Client: The target is the biotin carboxyl carrier protein of acetyl-CoA carboxylase.

Target sequence: MGEKRRVTVDGEEFEVDVEREGDAWRVLVGGKEYSIQVDGGAHSEAGRGSTERSRKRKRSGTISSPIPGKVVTIHVAVGDQVEEGEVLLILEAMKMQNEIQAPIQGTVSEVNCESGDSVEANVPLVIIEPPEE

Starting binder: SLYGMREIARLTREFERLYDEAVRKGKPEARNFLVIFMTLAMIIHEEGDYEEAVLALRNFVRKLEAEVNQ

Predicted complex (target, then binder):
């Protein structure tokens, strides 16, 4: 029960399997397995040992990057209908190209960047308005 | 959170420095480290759990630092 992501580094694609397992994140990449501990993660018990916390959080329709980067290509325009998981743009960050996927379905209401733009962390790049109702 | 966002930015800079050193030293897993860091940052950013992101990324950077400096 994990997530699978595709990333590209220097034109080479990697599949990454990521899974939260107890007090660690388990990551499989390049045929190797890594365990990243979340020690001292005895912070909120409300999120421990259950996916309920993740399922209770509403994903925002505002798309941003946690890290500064450069927009490589944009796949959507204002007015487009998108589904959850649909690739919205390719962002180069940390020397790798990342597919930025729609976190929710809906209509693209804003596109605040262009190909070639340098973007700051956490600045809105695309806004998706969820379906009404 | 603003704290989480700022701490992730700090850890990203520290990671980039260590990544560059790992490449310079010819560490065979250098690209795996890059992929791991970015993928965790992206996934946890999507979930909005910045405290967990800070802890996981901090621990990963610490592990990387030990491996690169051996």

Consultant: Every structure and outcome here is a computed prediction, not a laboratory measurement.

Client: Would Y19D+A56I leave the binder binding any differently from the starting template?

Consultant: Yes, more weakly, by prediction. D19 in helix 1 gains a salt bridge to target K95, and I56 in helix 3 rests against target V38, but binder R31 loses its salt bridge to target E12. Neither mutation can be blamed alone, and the template stays.

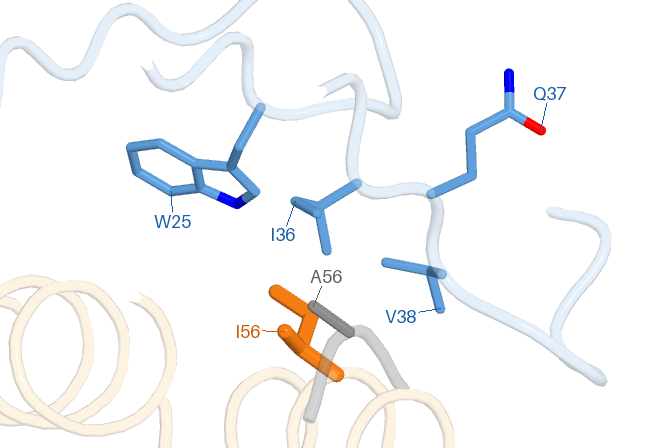
A56I beside target W25, I36, Q37 and V38, with the old side chain gray, the new one orange and target residues blue. Here and below, any dashes link polar atoms that lie close in one sampled model; the description keeps to bonds found in a majority of the models.

Client: Does M38L+L55Q reduce the binder's hold?

Consultant: No, the predicted hold is about the same. Leucine at 38, in helix 2, keeps methionine's contacts with target I67, A93, M96 and N98, dropping M94. Q55 still meets target V38 and adds a hydrogen bond to the D39 backbone. Neither is kept.

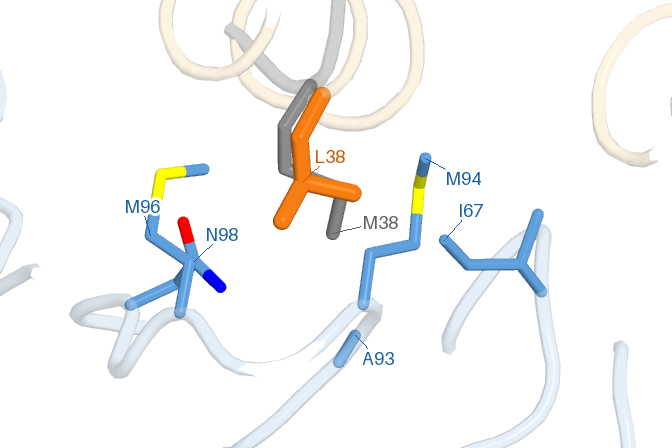
M38L among target I67, A93, M94, M96 and N98.

Client: Does the binder bind better with E47R?

Consultant: Yes, it is predicted to. The glutamate in helix 2 sits near target E3, another negative charge. Arginine forms a salt bridge there and lies against target W25. Turning repulsion into attraction probably outweighs its closeness to the target's positive R59. This variant becomes the template.

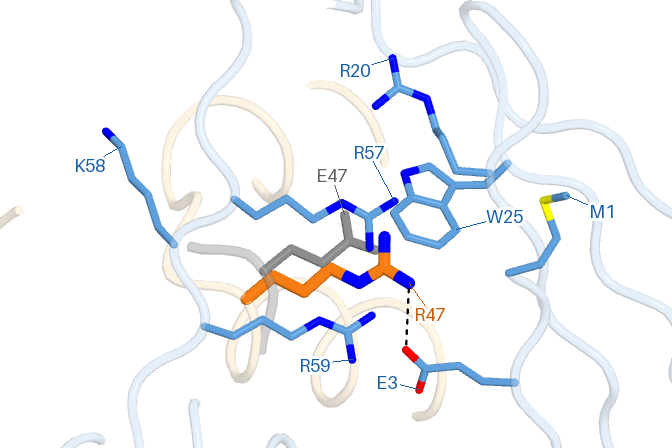
E47R near target E3, W25 and R59.

Client: Would N59E change binding?

Consultant: Yes, modelled binding is weaker. The asparagine in helix 3 hydrogen-bonds to the backbone of target Q37, whereas glutamate lies against target I36. Binder E52 also loses contact with target V38. A charge may be poorly accommodated beside this strand, and N59 stays.

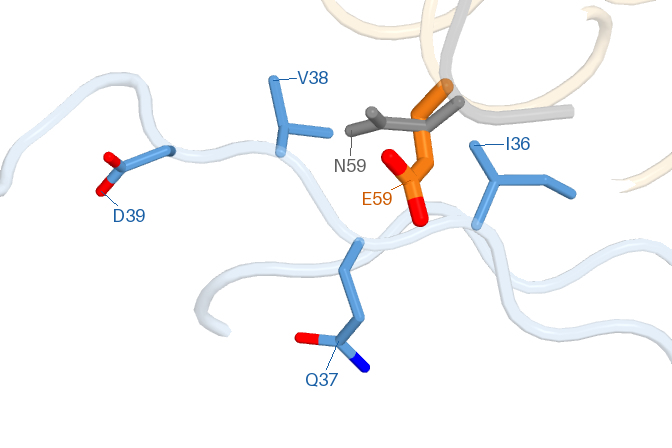
N59E alongside target I36, Q37, V38 and D39.

Client: Does V35I+K63Q loosen the hold?

Consultant: No, the predicted hold becomes firmer, and both mutations enter the template. I35 keeps valine's contacts with target V7, F14, V16, V29 and M96 and also reaches V9. Position 63 only grazes target S35 either way. Fuller packing of the hydrophobic patch is a plausible cause, though the mutations aren't separated.

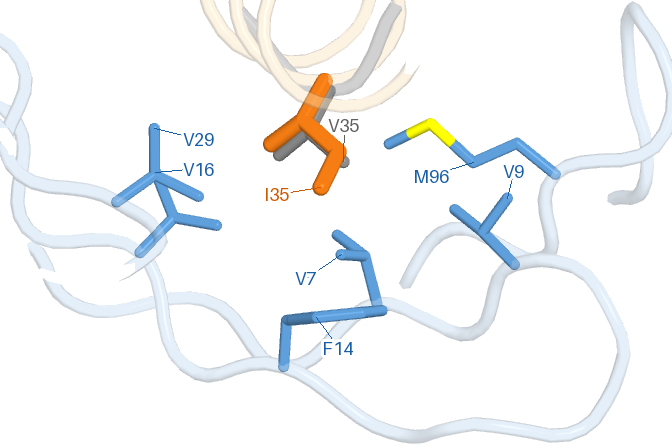
V35I among target V7, V9, F14, V16, V29 and M96.

Client: Is binding better with M38N+N59S?

Consultant: No, it is computed to be about the same. Of methionine's partners, target I67, A93, M94 and M96, N38 retains only M96. Serine preserves the hydrogen bond to the target's Q37 backbone. Binder M42 picks up target I67, which may compensate. The template is unchanged.

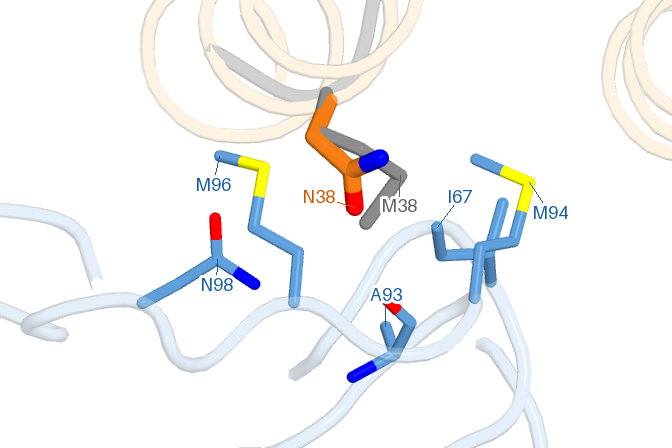
M38N with target I67, A93, M94, M96 and N98.

Client: Would M42F make the binder bind any differently?

Consultant: No, essentially no differently in the prediction. Methionine touches target P66 and N98, and the larger ring adds I67, L91 and I100. There seems to be room for an aromatic group, but the extra contacts bring no clear benefit, so M42 remains.

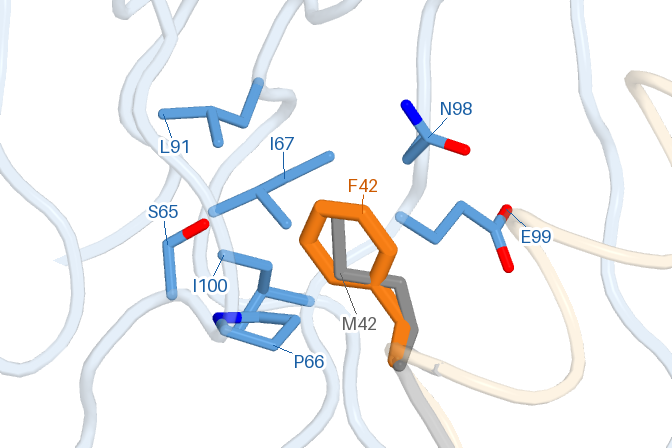
M42F beside target P66, I67, L91, N98 and I100.

Client: Does I35K reduce the hold?

Consultant: Yes, the predicted hold is reduced. Lysine still reaches target V7, F14, V29 and M96, but loses V9 and V16. Placing a charge among these nonpolar side chains probably costs it favorable interactions with water. The template keeps I35.

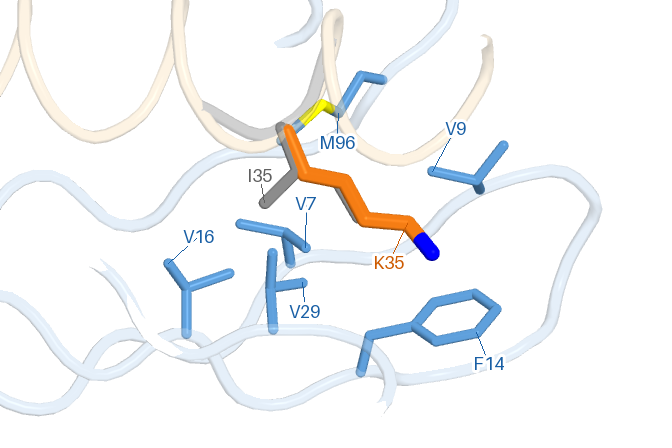
I35K among target V7, V9, F14, V16, V29 and M96.

Client: Does the binder do better with L34F+N59R?

Consultant: No, predicted binding is far worse. F34 keeps leucine's contacts with target M94 and M96 and adds V9. The arginine lies against target Q37 without asparagine's backbone hydrogen bond. Crowding by the ring or charge at binder position 59 could each contribute; both mutations are dropped.

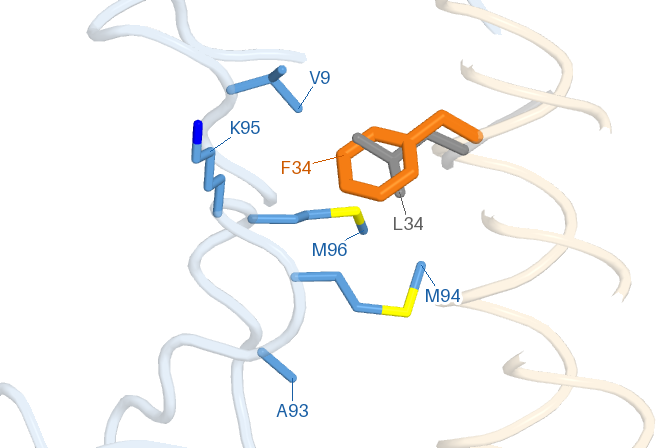
L34F near target V9, M94 and M96.

Client: Would T12V alter binding?

Consultant: No, essentially no change is expected. Threonine and valine are similar in shape, and both touch target I67 from helix 1, so the hydroxyl appears dispensable. T12 stays.

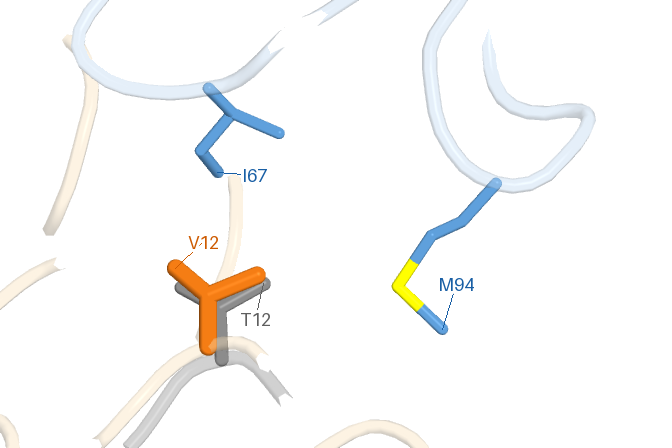
T12V beside target I67 and M94.

Client: Does F60V weaken the hold?

Consultant: No, the modelled hold is firmer, making this the template. Both side chains touch target I36. Elsewhere, binder F33, I36 and T39 gain contacts with target Y34, V29 and R5 respectively, although binder N59 loses its hydrogen bond. A smaller residue in helix 3 may let helix 2 settle differently; its own contacts don't explain the gain.

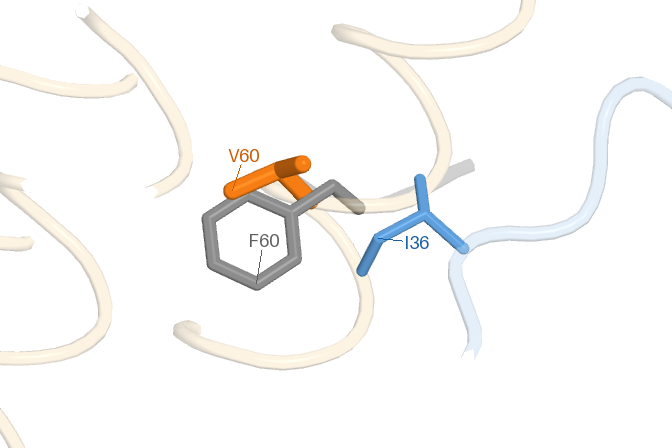
F60V next to target I36.

Client: Does the binder bind better with E16I+H45D?

Consultant: No, far worse by prediction, so neither is kept. Position 16 touches target M94 either way. H45 hydrogen-bonds to target S64 and rests against S65 and P66, while aspartate keeps only P66. Neighboring binder E46 also loses its bond to the target's Q101 backbone. That points toward H45D, without isolating it.

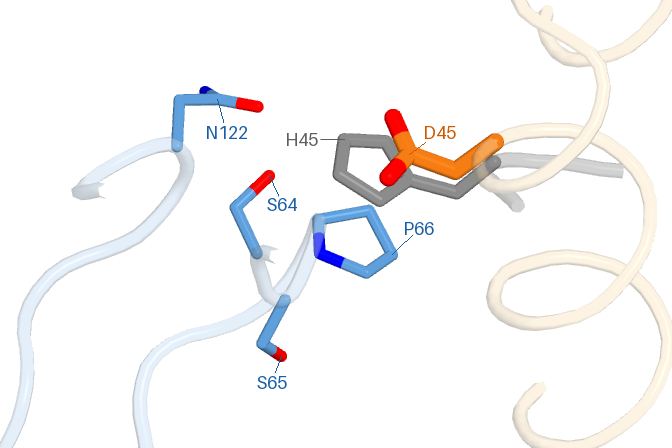
H45D near target S64, S65, P66 and N122.

Client: Would E52M leave binding any different?

Consultant: No, predicted binding is much the same. The binder's glutamate makes a salt bridge to target R20 and a hydrogen bond to W25. Methionine gives up both but lies against R20, W25 and V38, so packing may replace the polar bonds. The glutamate stays.

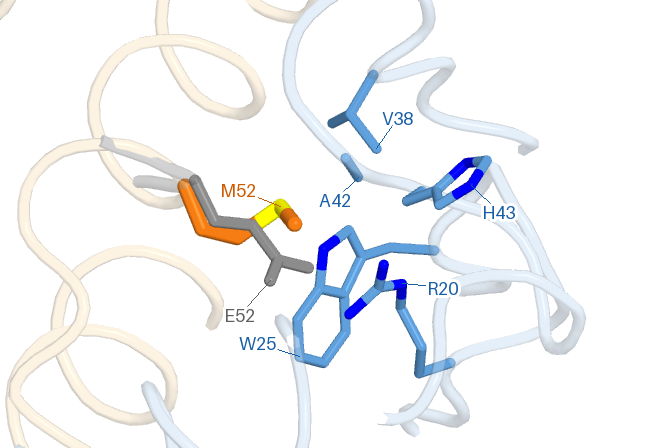
E52M beside target R20, W25 and V38.

Client: Does N32M reduce the hold?

Consultant: No, the computed hold is essentially unaffected. Methionine keeps the contacts with target V29 and Y34 and adds F14, but loses the hydrogen bond to Y34. Binder E29 now bonds to that tyrosine, perhaps evening the trade. N32 remains.

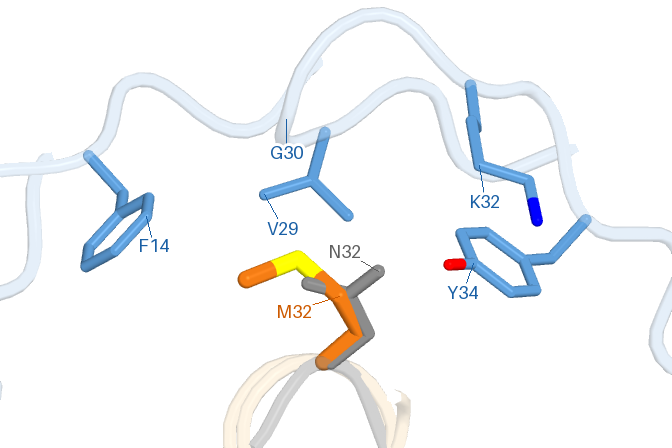
N32M with target F14, V29 and Y34.

Client: Is binding better with I36Y+L40W?

Consultant: No, it is predicted to be far worse. Y36 retains target V27, V29 and Y34 but loses the target's I36. W40 meets target W25, V27 and I36, just as leucine does. Two bulky rings may fit poorly between helix 2 and these strands, though the contacts hardly explain so large a drop. Neither is kept.

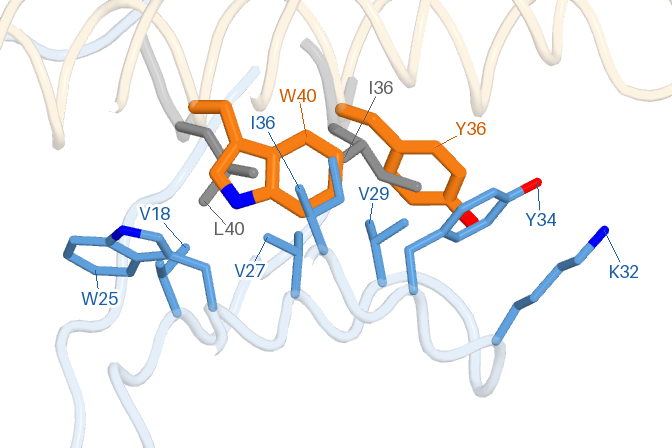
L40W and I36Y facing target W25, V27, V29, Y34 and I36.

Client: Would R47N+A56W change how strongly it binds?

Consultant: Yes, it is expected to bind more weakly. Tryptophan spreads over target R20, W25, I36, Q37 and V38, a surface alanine scarcely reaches. N47 hydrogen-bonds to target R59 but gives up the E3 salt bridge and W25 contact. Either those losses or bulk at 56 could be responsible, and the template stands.

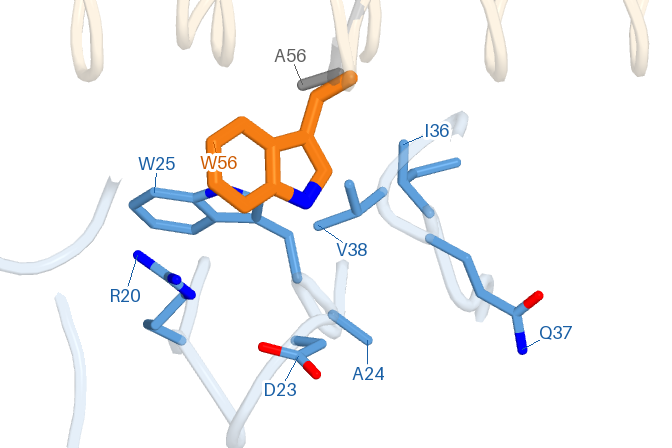
A56W near target R20, W25, I36, Q37 and V38.

Client: Does E16M loosen the hold?

Consultant: No, the predicted hold barely changes. Methionine keeps the contact with target M94 and adds K95, suggesting this helix 1 position doesn't need its charge. The mutation isn't carried forward.

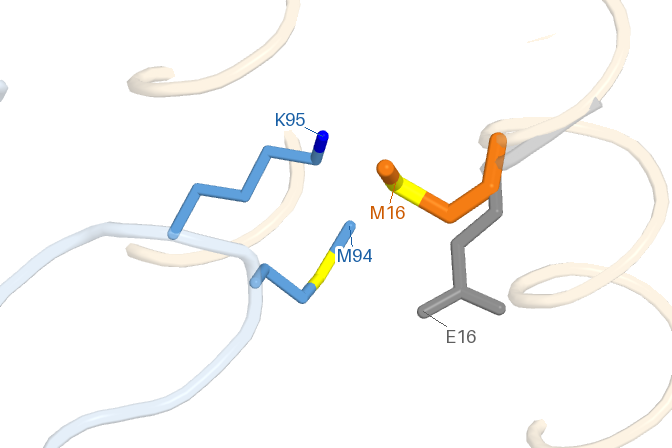
E16M beside target M94 and K95.

Client: Does the binder bind better with E52N+L55H?

Consultant: No, worse in the prediction, so both are dropped. H55 touches target V38 and D39 as leucine does. N52 keeps target V38 but loses R20 and W25. Since glutamate and methionine both reach those two, asparagine may be too short, though L55H could contribute.

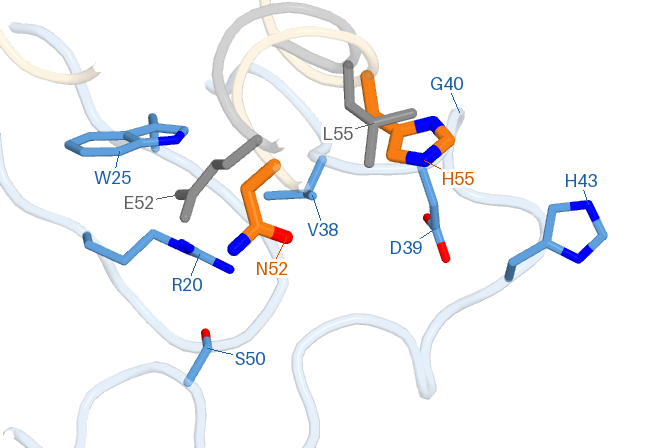
E52N and L55H near target R20, W25, V38 and D39.

Client: Would R47Y make any difference to binding?

Consultant: No, essentially none is predicted. Tyrosine replaces the salt bridge to target E3 with a hydrogen bond and loses W25, while touching target R59 without charge repulsion. Engaging E3 may matter more than carrying a positive charge. R47 stays.

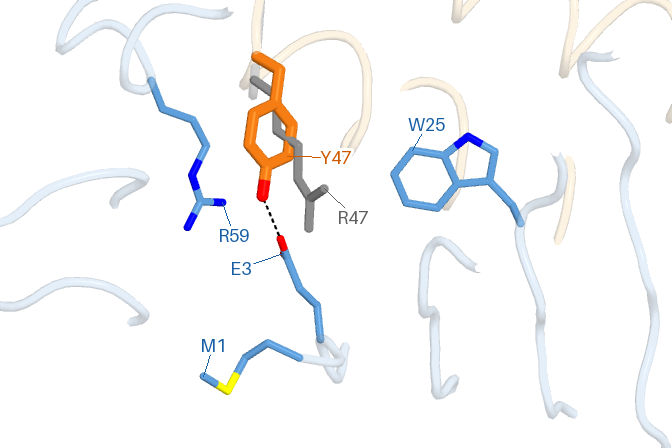
R47Y with target E3, W25 and R59.

Client: Which design is best overall?

Consultant: The one carrying V35I+E47R+F60V+K63Q. It is predicted to bind far better than the start, and its interface is modelled with confidence.

Final binder: SLYGMREIARLTREFERLYDEAVRKGKPEARNFLIIFMTLAMIIHERGDYEEAVLALRNVVRQLEAEVNQ

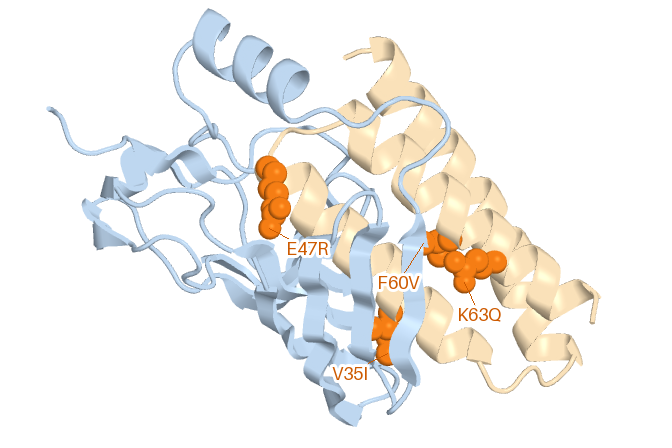
The final complex, with the target pale blue, the binder pale orange and side chains that differ from the start as orange spheres.

Client: What does this target want from a binder?

Consultant: The predictions favor a hydrophobic face on helix 2, with binder I35 in the patch around target V7, V9 and F14, binder I36 and L40 against the strands, and L34 beside target M94 and M96. Toward that helix's end, they favor keeping H45 by target S64 and having arginine or tyrosine at 47 to engage target E3. On helix 3, they favor a long side chain at 52 reaching target R20 and W25, a neutral polar one at 59, and valine over phenylalanine at 60. Binder positions 12, 16, 32, 38 and 42 appear more tolerant.

They disfavor lysine at 35 and glutamate at 47 or 59. Aromatic rings at 34, 36 and 40, larger residues at 56, aspartate at 45 and arginine at 59 also look risky, though that evidence comes only from paired mutations.